Nanobody design against a Planctomycetaceae STAS domain

The target was a STAS domain-containing protein from Planctomycetaceae: MYSCNKQGAISIIEGTDALALDYLEEIGGLFDECLNSGQPKIVFSFKNTPLVDSAGLEWLLDALEKCLISGGNLKLAAPNPLCEDILRITGFLSRFEVYPDTLSAVGSYTR

The starting nanobody, numbered sequentially along its chain: DVQLVESGGGLVHPGGSLRLSCAASGRTSSDDIMGWFRQAPGKDREFVAAISESGDKLYYADSVQGRFTISRDNDKNSVYLQMNSLKPEDTAVYYCAAFTFYDGRTYKDATVYWGRGTQVTVSS

This is the structural model for those sequences.
């Protein structure tokens, strides 16, 4: 299950399910709601996300591009070591700002 | 396609040990990561442990760190989970997973393959 929480102008998407094909419709719906408020400042937190596959990675890249087109950003937080290595091996790690925890990712927007 | 077959599950008393095995067949790559996930009744599937193709990187969930040991035998294309000091909360269906990486146009594709699962029950 995924949810979106606000901290000021910053939206935090977080869940316990894999970032994978079966869950992308739910995540996409939450993300679309976050896009509706001007320059989106979004954090995707991997804190409780057990894995990511290619469908999830493609979704992240598409979501990042949507944010960038609107003058905002999508930043990643708290990947477990497996998810971090999947991002690294696939070459996706270099496209995102990645932070060790959600607080750090949120803080990066206030500078 | 990769096919995964788990074995070694069963019933064990608290404090006991079990060793799970997972044999992989089909297409794999030199970057493959293999591991174990588990799902208890009424809960989401959760990460347990994983190991890189070379064996140099070992990944463990906090809840199993120090009690479970993952290893692999590349000659048999197999991964093993040694589970020691088992607790009732370790009761779950354990699924083998393989993360296989293929060259894509811009980025490598990551595909996850799943086994059918093996039941582990820790009970008095």
């Amino acid at each position: 299950m995924y949810s979106c929480n606000k901290q000021g102008a910053i939206s935090i998407i977080e869940g316990t399910d894999a970032l994978a094909l079966d869950y992308l419709e739910e995540i996409g719906g939450l993300f679309d709601e976050c896009l509706n408020s001007g320059q989106p400042k979004i954090v995707f937190s991997f804190k409780n996300t057990p894995l990511v596959d290619s469908a999830g990675l493609e979704w992240l890249l598409d979501a990042l591009e949507k944010c960038l087109i609107s003058g905002g950003n999508l930043k990643l937080a708290a990947p477990n070591p497996l998810c971090e290595d999947i991002l690294r091996i696939t070459g996706f790690l270099s496209r995102f700002e990645v932070y060790p925890d959600t607080l750090s990712a949120v803080g990066s927007y206030t500078r | 396609d990769v096919q995964l077959v788990e074995s070694g599950g069963g019933l064990v008393h608290p404090g006991g040990s079990l060793r799970l095995s997972c044999a992989a067949s089909g297409r794999t790559s030199s970057d493959d990561i293999m591991g174990w996930f588990r799902q208890a009744p009424g809960k989401d599937r959760e990460f347990v442990a994983a190991i890189s193709e070379s064996g140099d990187k070992l990944y463990y969930a906090d809840s199993v760190q120090g009690r479970f040991t993952i290893s692999r035998d590349n000659d048999k294309n197999s991964v093993y989970l040694q589970m020691n000091s088992l607790k009732p909360e370790d009761t779950a269906v354990y699924y083998c997973a393989a993360f296989t990486f293929y060259d894509g146009r811009t980025y490598k594709d990551a595909t996850v393959y799943w086994g059918r699962g093996t039941q582990v029950t820790v009970s008095s």

All structures and binding effects described here were computed, and none was measured.

1. The first step was Y107->N/V112->L, both in the binder's CDR3. Y107 had lain against target G91, F92 and R95, hydrogen bonding to R95, while V112 touched target D53. Predicted binding trailed far behind that of the starting design, which remained the running best. The variant could not be placed reliably on the target. A small polar asparagine may have covered the F92 patch poorly, though either replacement could have been responsible.

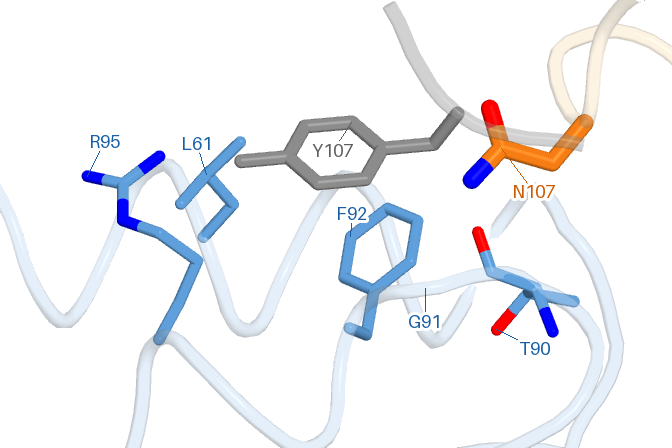
Y107->N near target G91, F92 and R95, overlaid on the earlier pose, with the old side chain gray, the new one orange and target residues blue. Throughout, dashed lines are the polar contacts of just the one model drawn; the text counts only contacts that most of the models share.

2. Next came D31->E/F99->L. In CDR1, D31 had rested against target I89, and in CDR3, F99 had met the hydrophobic cluster of target L51, L82 and I86. Binding was predicted to be severely impaired, and the pair was dropped. No dependable bound arrangement emerged, so contacts could not explain why these modest chemical changes cost so much.

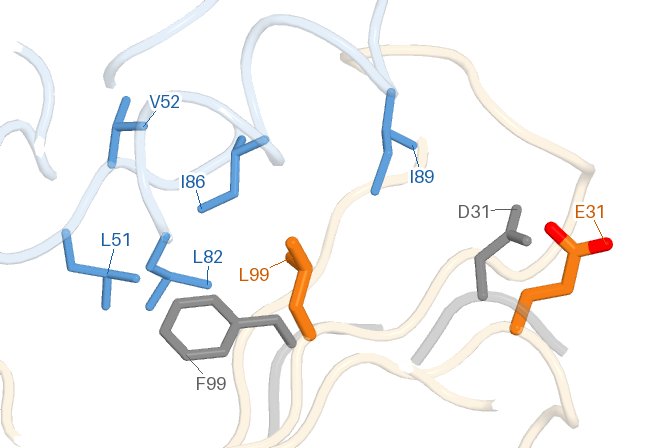
D31->E and F99->L with target L51, L82, I86 and I89.

3. Y107->L/A110->V altered the tyrosine beside target G91, F92 and R95 and an alanine whose backbone hydrogen bonded to target S54. Computed affinity rose, and the variant became the running best. L107 kept the tyrosine's neighbors without the hydrogen bond to R95. V110 preserved the backbone bonds and also reached target D53 and T90. Its extra methyl groups plausibly filled space that alanine had left empty, but the credit could not be divided between the replacements.

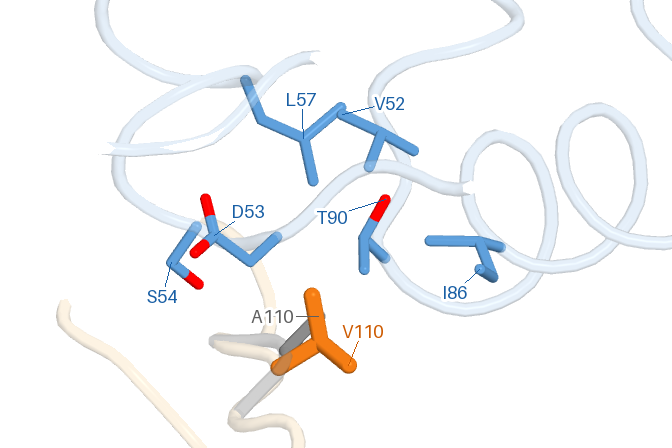
A110->V among target D53, S54, I86 and T90.

4. The same positions changed again in L107->I/V110->R. L107 had covered target G91, F92 and R95, and V110 had sat among target D53, S54 and T90. Modelled binding fell far short of the running best, so leucine and valine stayed. The complex was too uncertain to read. A long, charged arginine probably fitted badly in the valine's close quarters, although isoleucine's different branching may also have mattered.

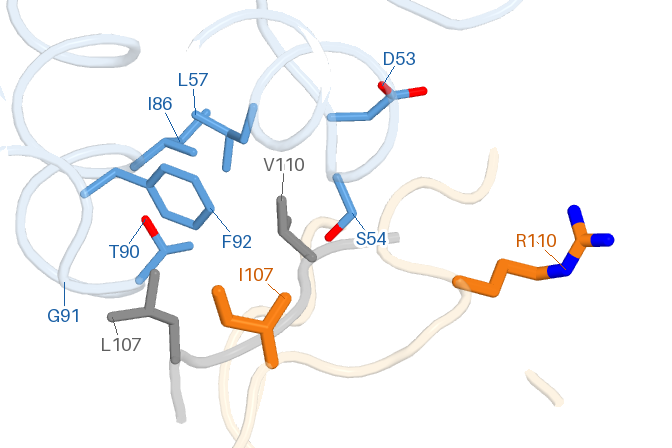
L107->I and V110->R near target D53, S54, T90 and F92, overlaid on the earlier pose.

5. F99->L/K108->Y replaced the ring facing target L51, L82 and I86 and a lysine that leaned on target T90 and shared a backbone hydrogen bond with it. Predicted binding was impaired, and neither replacement was kept. L99 retained the same partners, and binder V112 picked up target L51. However, Y108 touched T90 without the backbone bond, and binder L107 lost target G91 and R95, suggesting that this stretch of CDR3 had shifted out of place.

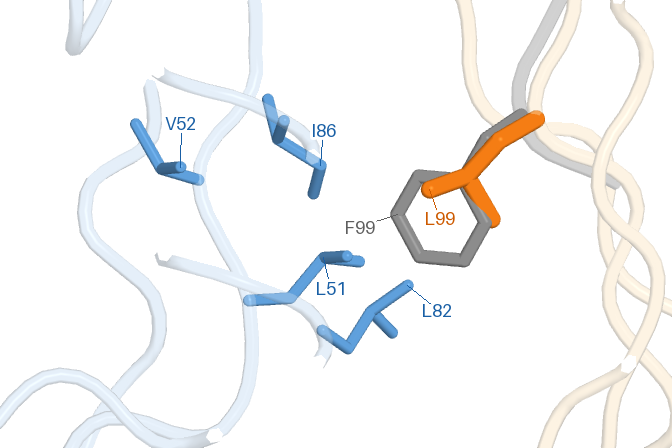
F99->L facing target L51, V52, L82 and I86.

6. In A50->L/F99->G, the CDR2 residue A50 had only grazed target L82, whereas F99 had engaged target L51, L82 and I86. Expected affinity fell steeply, and the running best stood. There was no trustworthy model of the complex. Glycine presumably left a cavity at the hydrophobic cluster and loosened the loop, and leucine at binder position 50 may have added crowding.

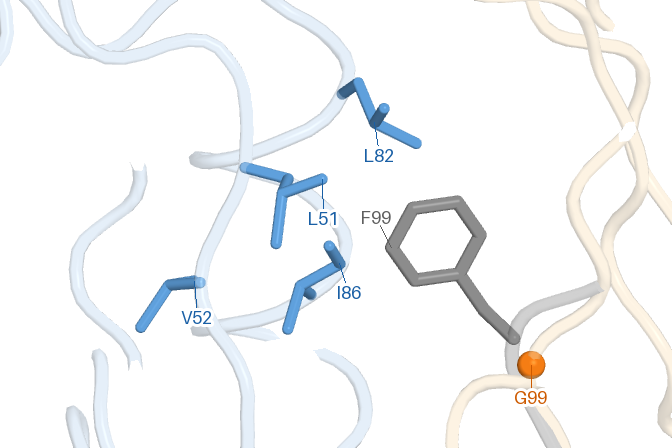
F99->G near target L51, L82 and I86, overlaid on the earlier pose.

7. F99->I/D109->R changed the phenylalanine at that cluster together with an aspartate lying close to the like charge of target E58. Predicted binding surpassed that of the running best, and both replacements were carried forward. I99 still met target L51, L82 and I86, so an aromatic ring was unnecessary there. R109 lay against target S54 and formed a salt bridge with E58, and binder V112 gained target L51. Relief of charge repulsion and a good isoleucine fit were both plausible contributors.

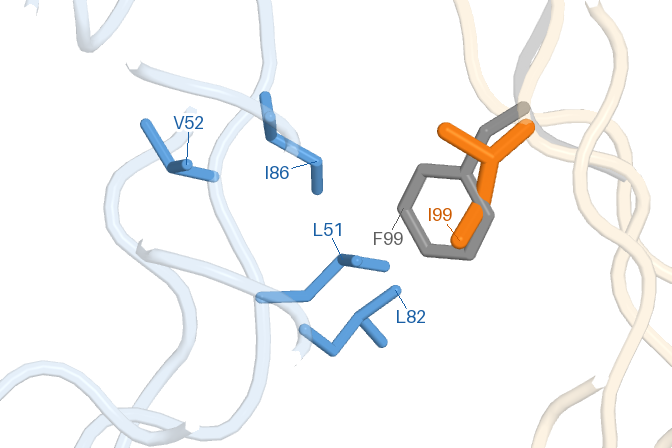
F99->I facing target L51, V52, L82 and I86.

8. The next step was A50->D/V110->Y. Binder A50 by now rested against target L82, and V110 touched target D53, S54 and T90 while bonding to S54 through its backbone. Computed binding trailed the running best by a wide margin, and the variant was discarded. Its placement on the target was unresolved. A carboxylate beside a leucine and a large ring in a valine-sized space were each likely to be unfavorable.

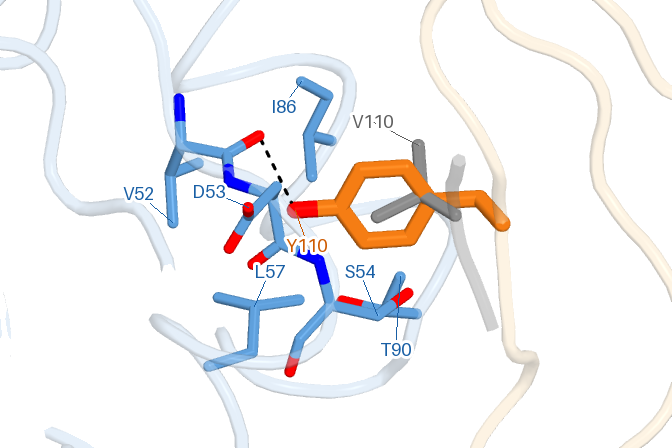
V110->Y among target D53, S54, L57, I86 and T90.

9. I33->V trimmed one carbon from a CDR1 side chain in contact with target L82. Binding was predicted to be weaker, so isoleucine stayed. V33 only brushed L82, and the backbone hydrogen bond between binder K108 and target T90 disappeared. As this replacement came alone, it suggested that isoleucine's extra reach mattered, perhaps also for seating CDR3.

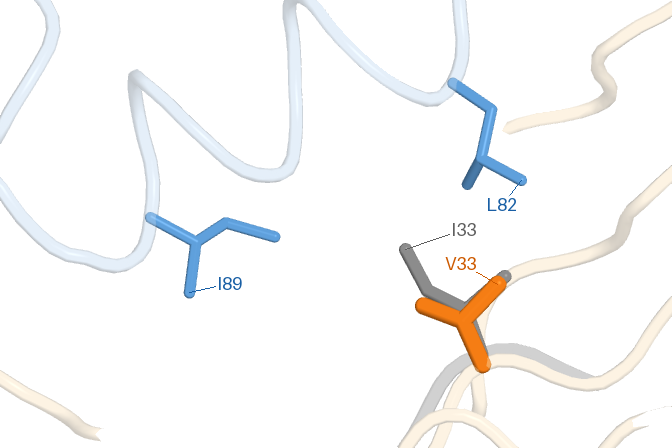
I33->V beside target L82 and I89.

10. K108->N/V112->M replaced the lysine bonded through its backbone to target T90 and the valine next to target L51. Modelled affinity fell, and the pair was set aside. Locally things looked richer: N108 kept the T90 interactions and added a hydrogen bond to the backbone of target I89, while M112 reached both target L51 and D53. But the binder's framework residues F37 and D44 lost their packing against target P50 and T16, respectively. The local gains may have come at the price of a poorer overall fit.

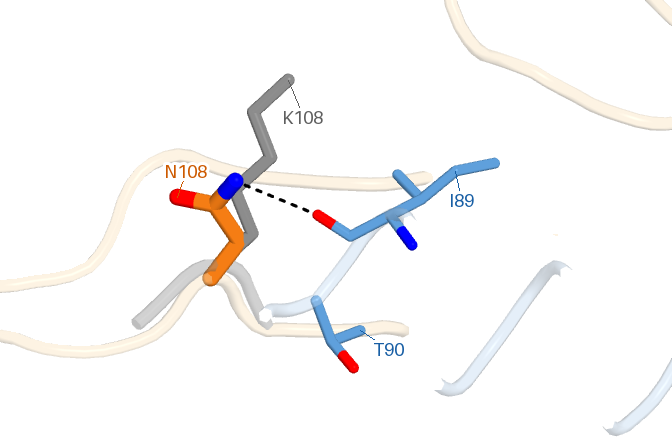
K108->N beside target I89 and T90.

11. R109->S removed the arginine that lay along target S54 and paired with target E58. Predicted binding resembled that of the running best, which kept its arginine. S109 had no salt bridge and only a glancing contact with S54. The bridge therefore seemed to be worth little, as is common where water competes for the charges, and the gain in step 7 probably did not depend on it.

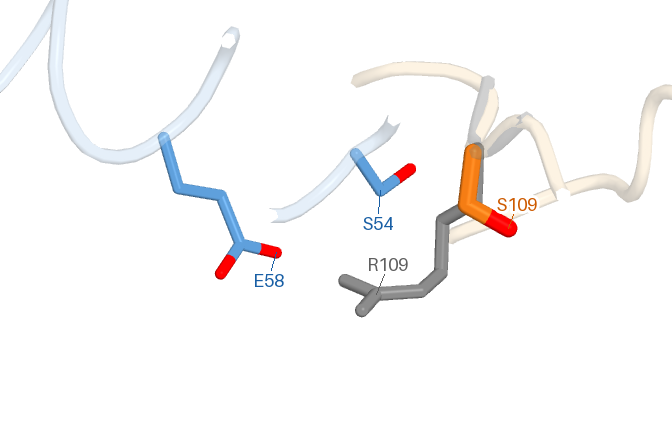
R109->S near target S54 and E58.

12. F101->W enlarged a CDR3 ring that had nestled against target I86, I89 and T90. Computed binding was greatly impaired, and phenylalanine was retained. W101 touched only I89, and binder K108 lost both its packing and its backbone bond with T90. The indole was apparently too large for the site and displaced the neighboring loop as well.

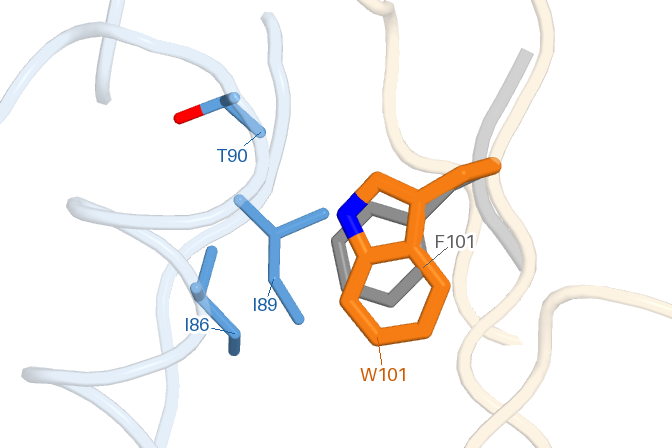
F101->W with target I86, I89 and T90.

13. E53->R reversed the charge of a binder CDR2 residue that had no persistent contact with the target. Predicted affinity rose, and this variant became the running best. R53 made no lasting contact either, so the contacts did not explain the gain. Longer-range attraction to the acidic target, or an effect on the binder's own loops, was possible but unproven.

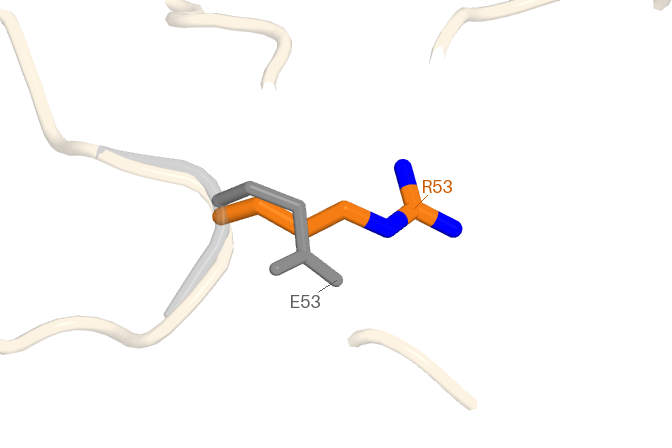
E53->R in the binder, with no target residue near enough to be drawn.

14. Y59->W/I99->L followed. In CDR2, Y59 had covered target P81, L82 and D85 and hydrogen bonded to D85, while I99 met target L51, L82 and I86. Modelled binding lagged far behind the running best, and both replacements were dropped. W59 reproduced the tyrosine's interactions, but L99 no longer reached L82. Binder F101 and V110 also lost target I86, and binder F47 lost target P50. The hydrophobic core seemed to have loosened. Every variant carrying L99 had fared worse, though always with a second replacement present.

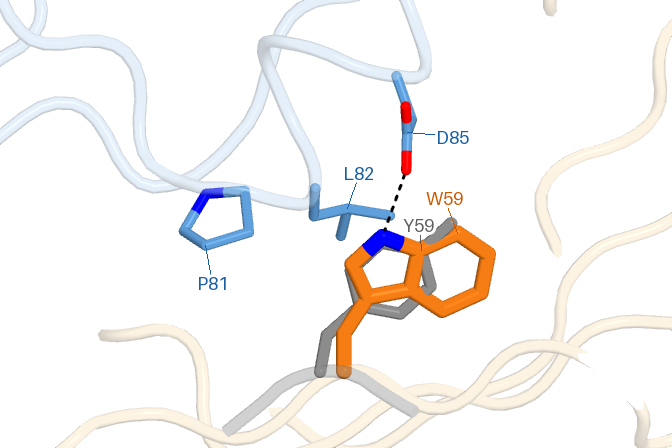
Y59->W against target P81, L82 and D85.

15. F101->Q/L107->K put polar side chains in place of the phenylalanine at target I86, I89 and T90 and the leucine at target G91, F92 and R95. Binding was predicted to be much poorer, so the running best stood. Q101 kept only I89, and K107 left its patch for a salt bridge with target E58. The backbone bond from binder K108 to T90 vanished, as did packing of binder F47 on target P50 and of binder V110 on target S54. An ion pair was apparently little compensation for lost hydrophobic burial.

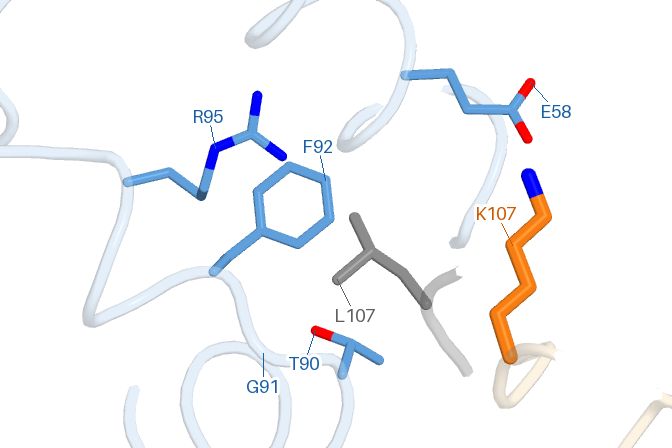
L107->K with target E58, G91, F92 and R95.

16. K108->R/R109->E changed the lysine at target T90 and the arginine that touched target S54 and bridged to target E58. Expected affinity held about steady, and the pair was not adopted. R108 preserved the packing and backbone bond with T90, while E109 lost the bridge and hardly reached S54. Unless the replacements offset each other, position 109 could tolerate even an acid, which made relief of repulsion a less certain explanation for step 7.

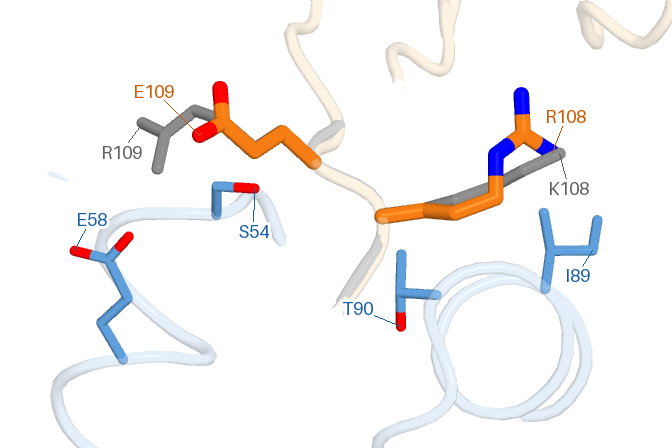
K108->R and R109->E near target S54, E58, I89 and T90.

17. I99->T/R109->E combined the same reversal beside target S54 and E58 with a change to the isoleucine at target L51, L82 and I86. Predicted binding trailed far behind the running best, and the variant was rejected. T99 held only I86, and E109 touched S54 but sat near the like charge of E58. Binder F37 gained L82, yet binder Y59 lost it, F47 lost target P50, and K108 lost its backbone bond to target T90. Since E109 had been tolerated in step 16, the smaller, polar threonine was the likelier cause.

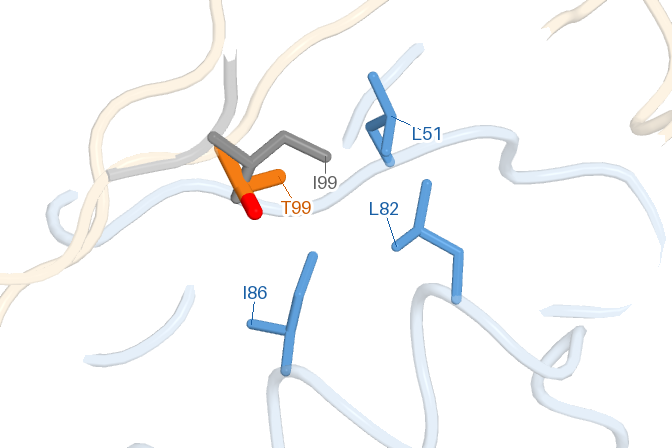
I99->T facing target L51, L82 and I86.

18. L107->Y/R109->D restored the starting residues in place of the leucine at target G91, F92 and R95 and the arginine at target S54 and E58. Computed binding was badly impaired, and neither reversion was kept. Y107 took up a new position against target L57, E58, L61, T90 and F92, while D109 only skimmed S54. Binder I99 lost target L82, F101 lost target I86, and F47 lost target P50. The ring may have pulled the interface out of register, although the aspartate could have shared the blame.

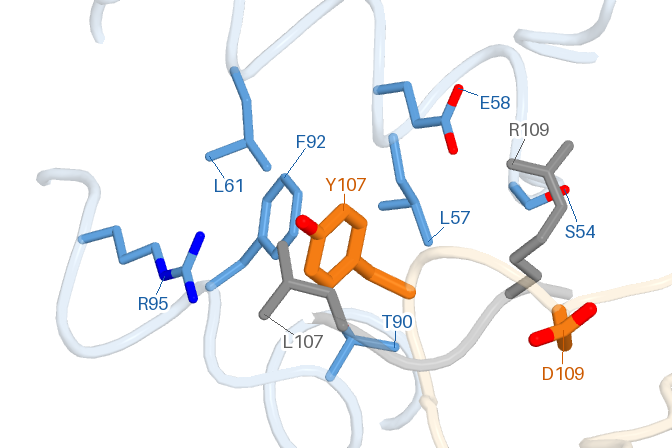
L107->Y and R109->D near target S54, L57, E58, L61 and F92, with the old binder overlaid on the new pose.

19. I33->V/K57->G shortened the isoleucine touching target L82 and removed a CDR2 lysine that formed a salt bridge with target D85. Predicted affinity fell sharply, leaving the running best unchanged. V33 again made only marginal contact with L82, and G57 had no stable partner. Binder Y59 lost L82, and binder F47 lost target P50. The drop exceeded that for I33->V alone, albeit on a different background, which suggested that the lysine's bridge or its stiffer backbone mattered.

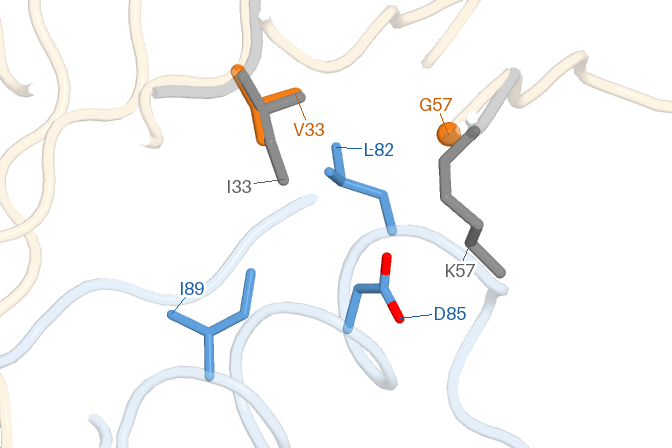
I33->V and K57->G near target L82, D85 and I89.

The best design overall came from step 13 and carried E53->R/F99->I/Y107->L/D109->R/A110->V. It was predicted to bind far better than the starting nanobody, with moderate confidence in the modelled interface.

Its sequence was: DVQLVESGGGLVHPGGSLRLSCAASGRTSSDDIMGWFRQAPGKDREFVAAISRSGDKLYYADSVQGRFTISRDNDKNSVYLQMNSLKPEDTAVYYCAAITFYDGRTLKRVTVYWGRGTQVTVSS

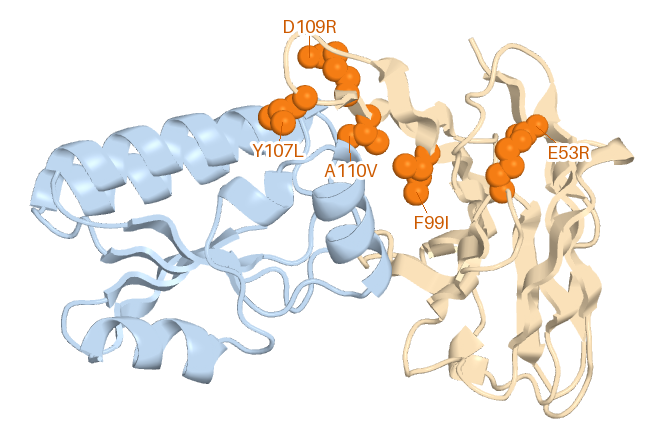
The whole final complex, with the target pale blue, the binder pale orange and side chains that differ from the start as orange spheres.

For this target, the predictions favored closely fitted hydrophobic side chains over L51, L82, I86 and I89. On the binder, that meant isoleucine at 33 and 99, phenylalanine at 101 and a small alanine at 50, with framework F37, F47 and W114 lining target P50, L51 and L82. Leucine at binder 107 suited the patch around target F92, and a compact valine at 110 fitted between target S54 and T90. The favored polar anchors were backbone hydrogen bonds from binder 110 to target S54 and from binder 108, as lysine or arginine, to target T90, along with binder K57 and Y59 at target D85. Binder position 109 was permissive, and arginine at binder 53 helped for reasons the contacts did not reveal.

The predictions argued against shortening binder I33 or enlarging F101. Less directly, since these came in pairs, they disfavored leucine or glycine at 99, polar residues at 99, 101 or 107, and bulk at 110. They favored keeping the whole hydrophobic face seated over adding a hydrogen bond or salt bridge at its edge.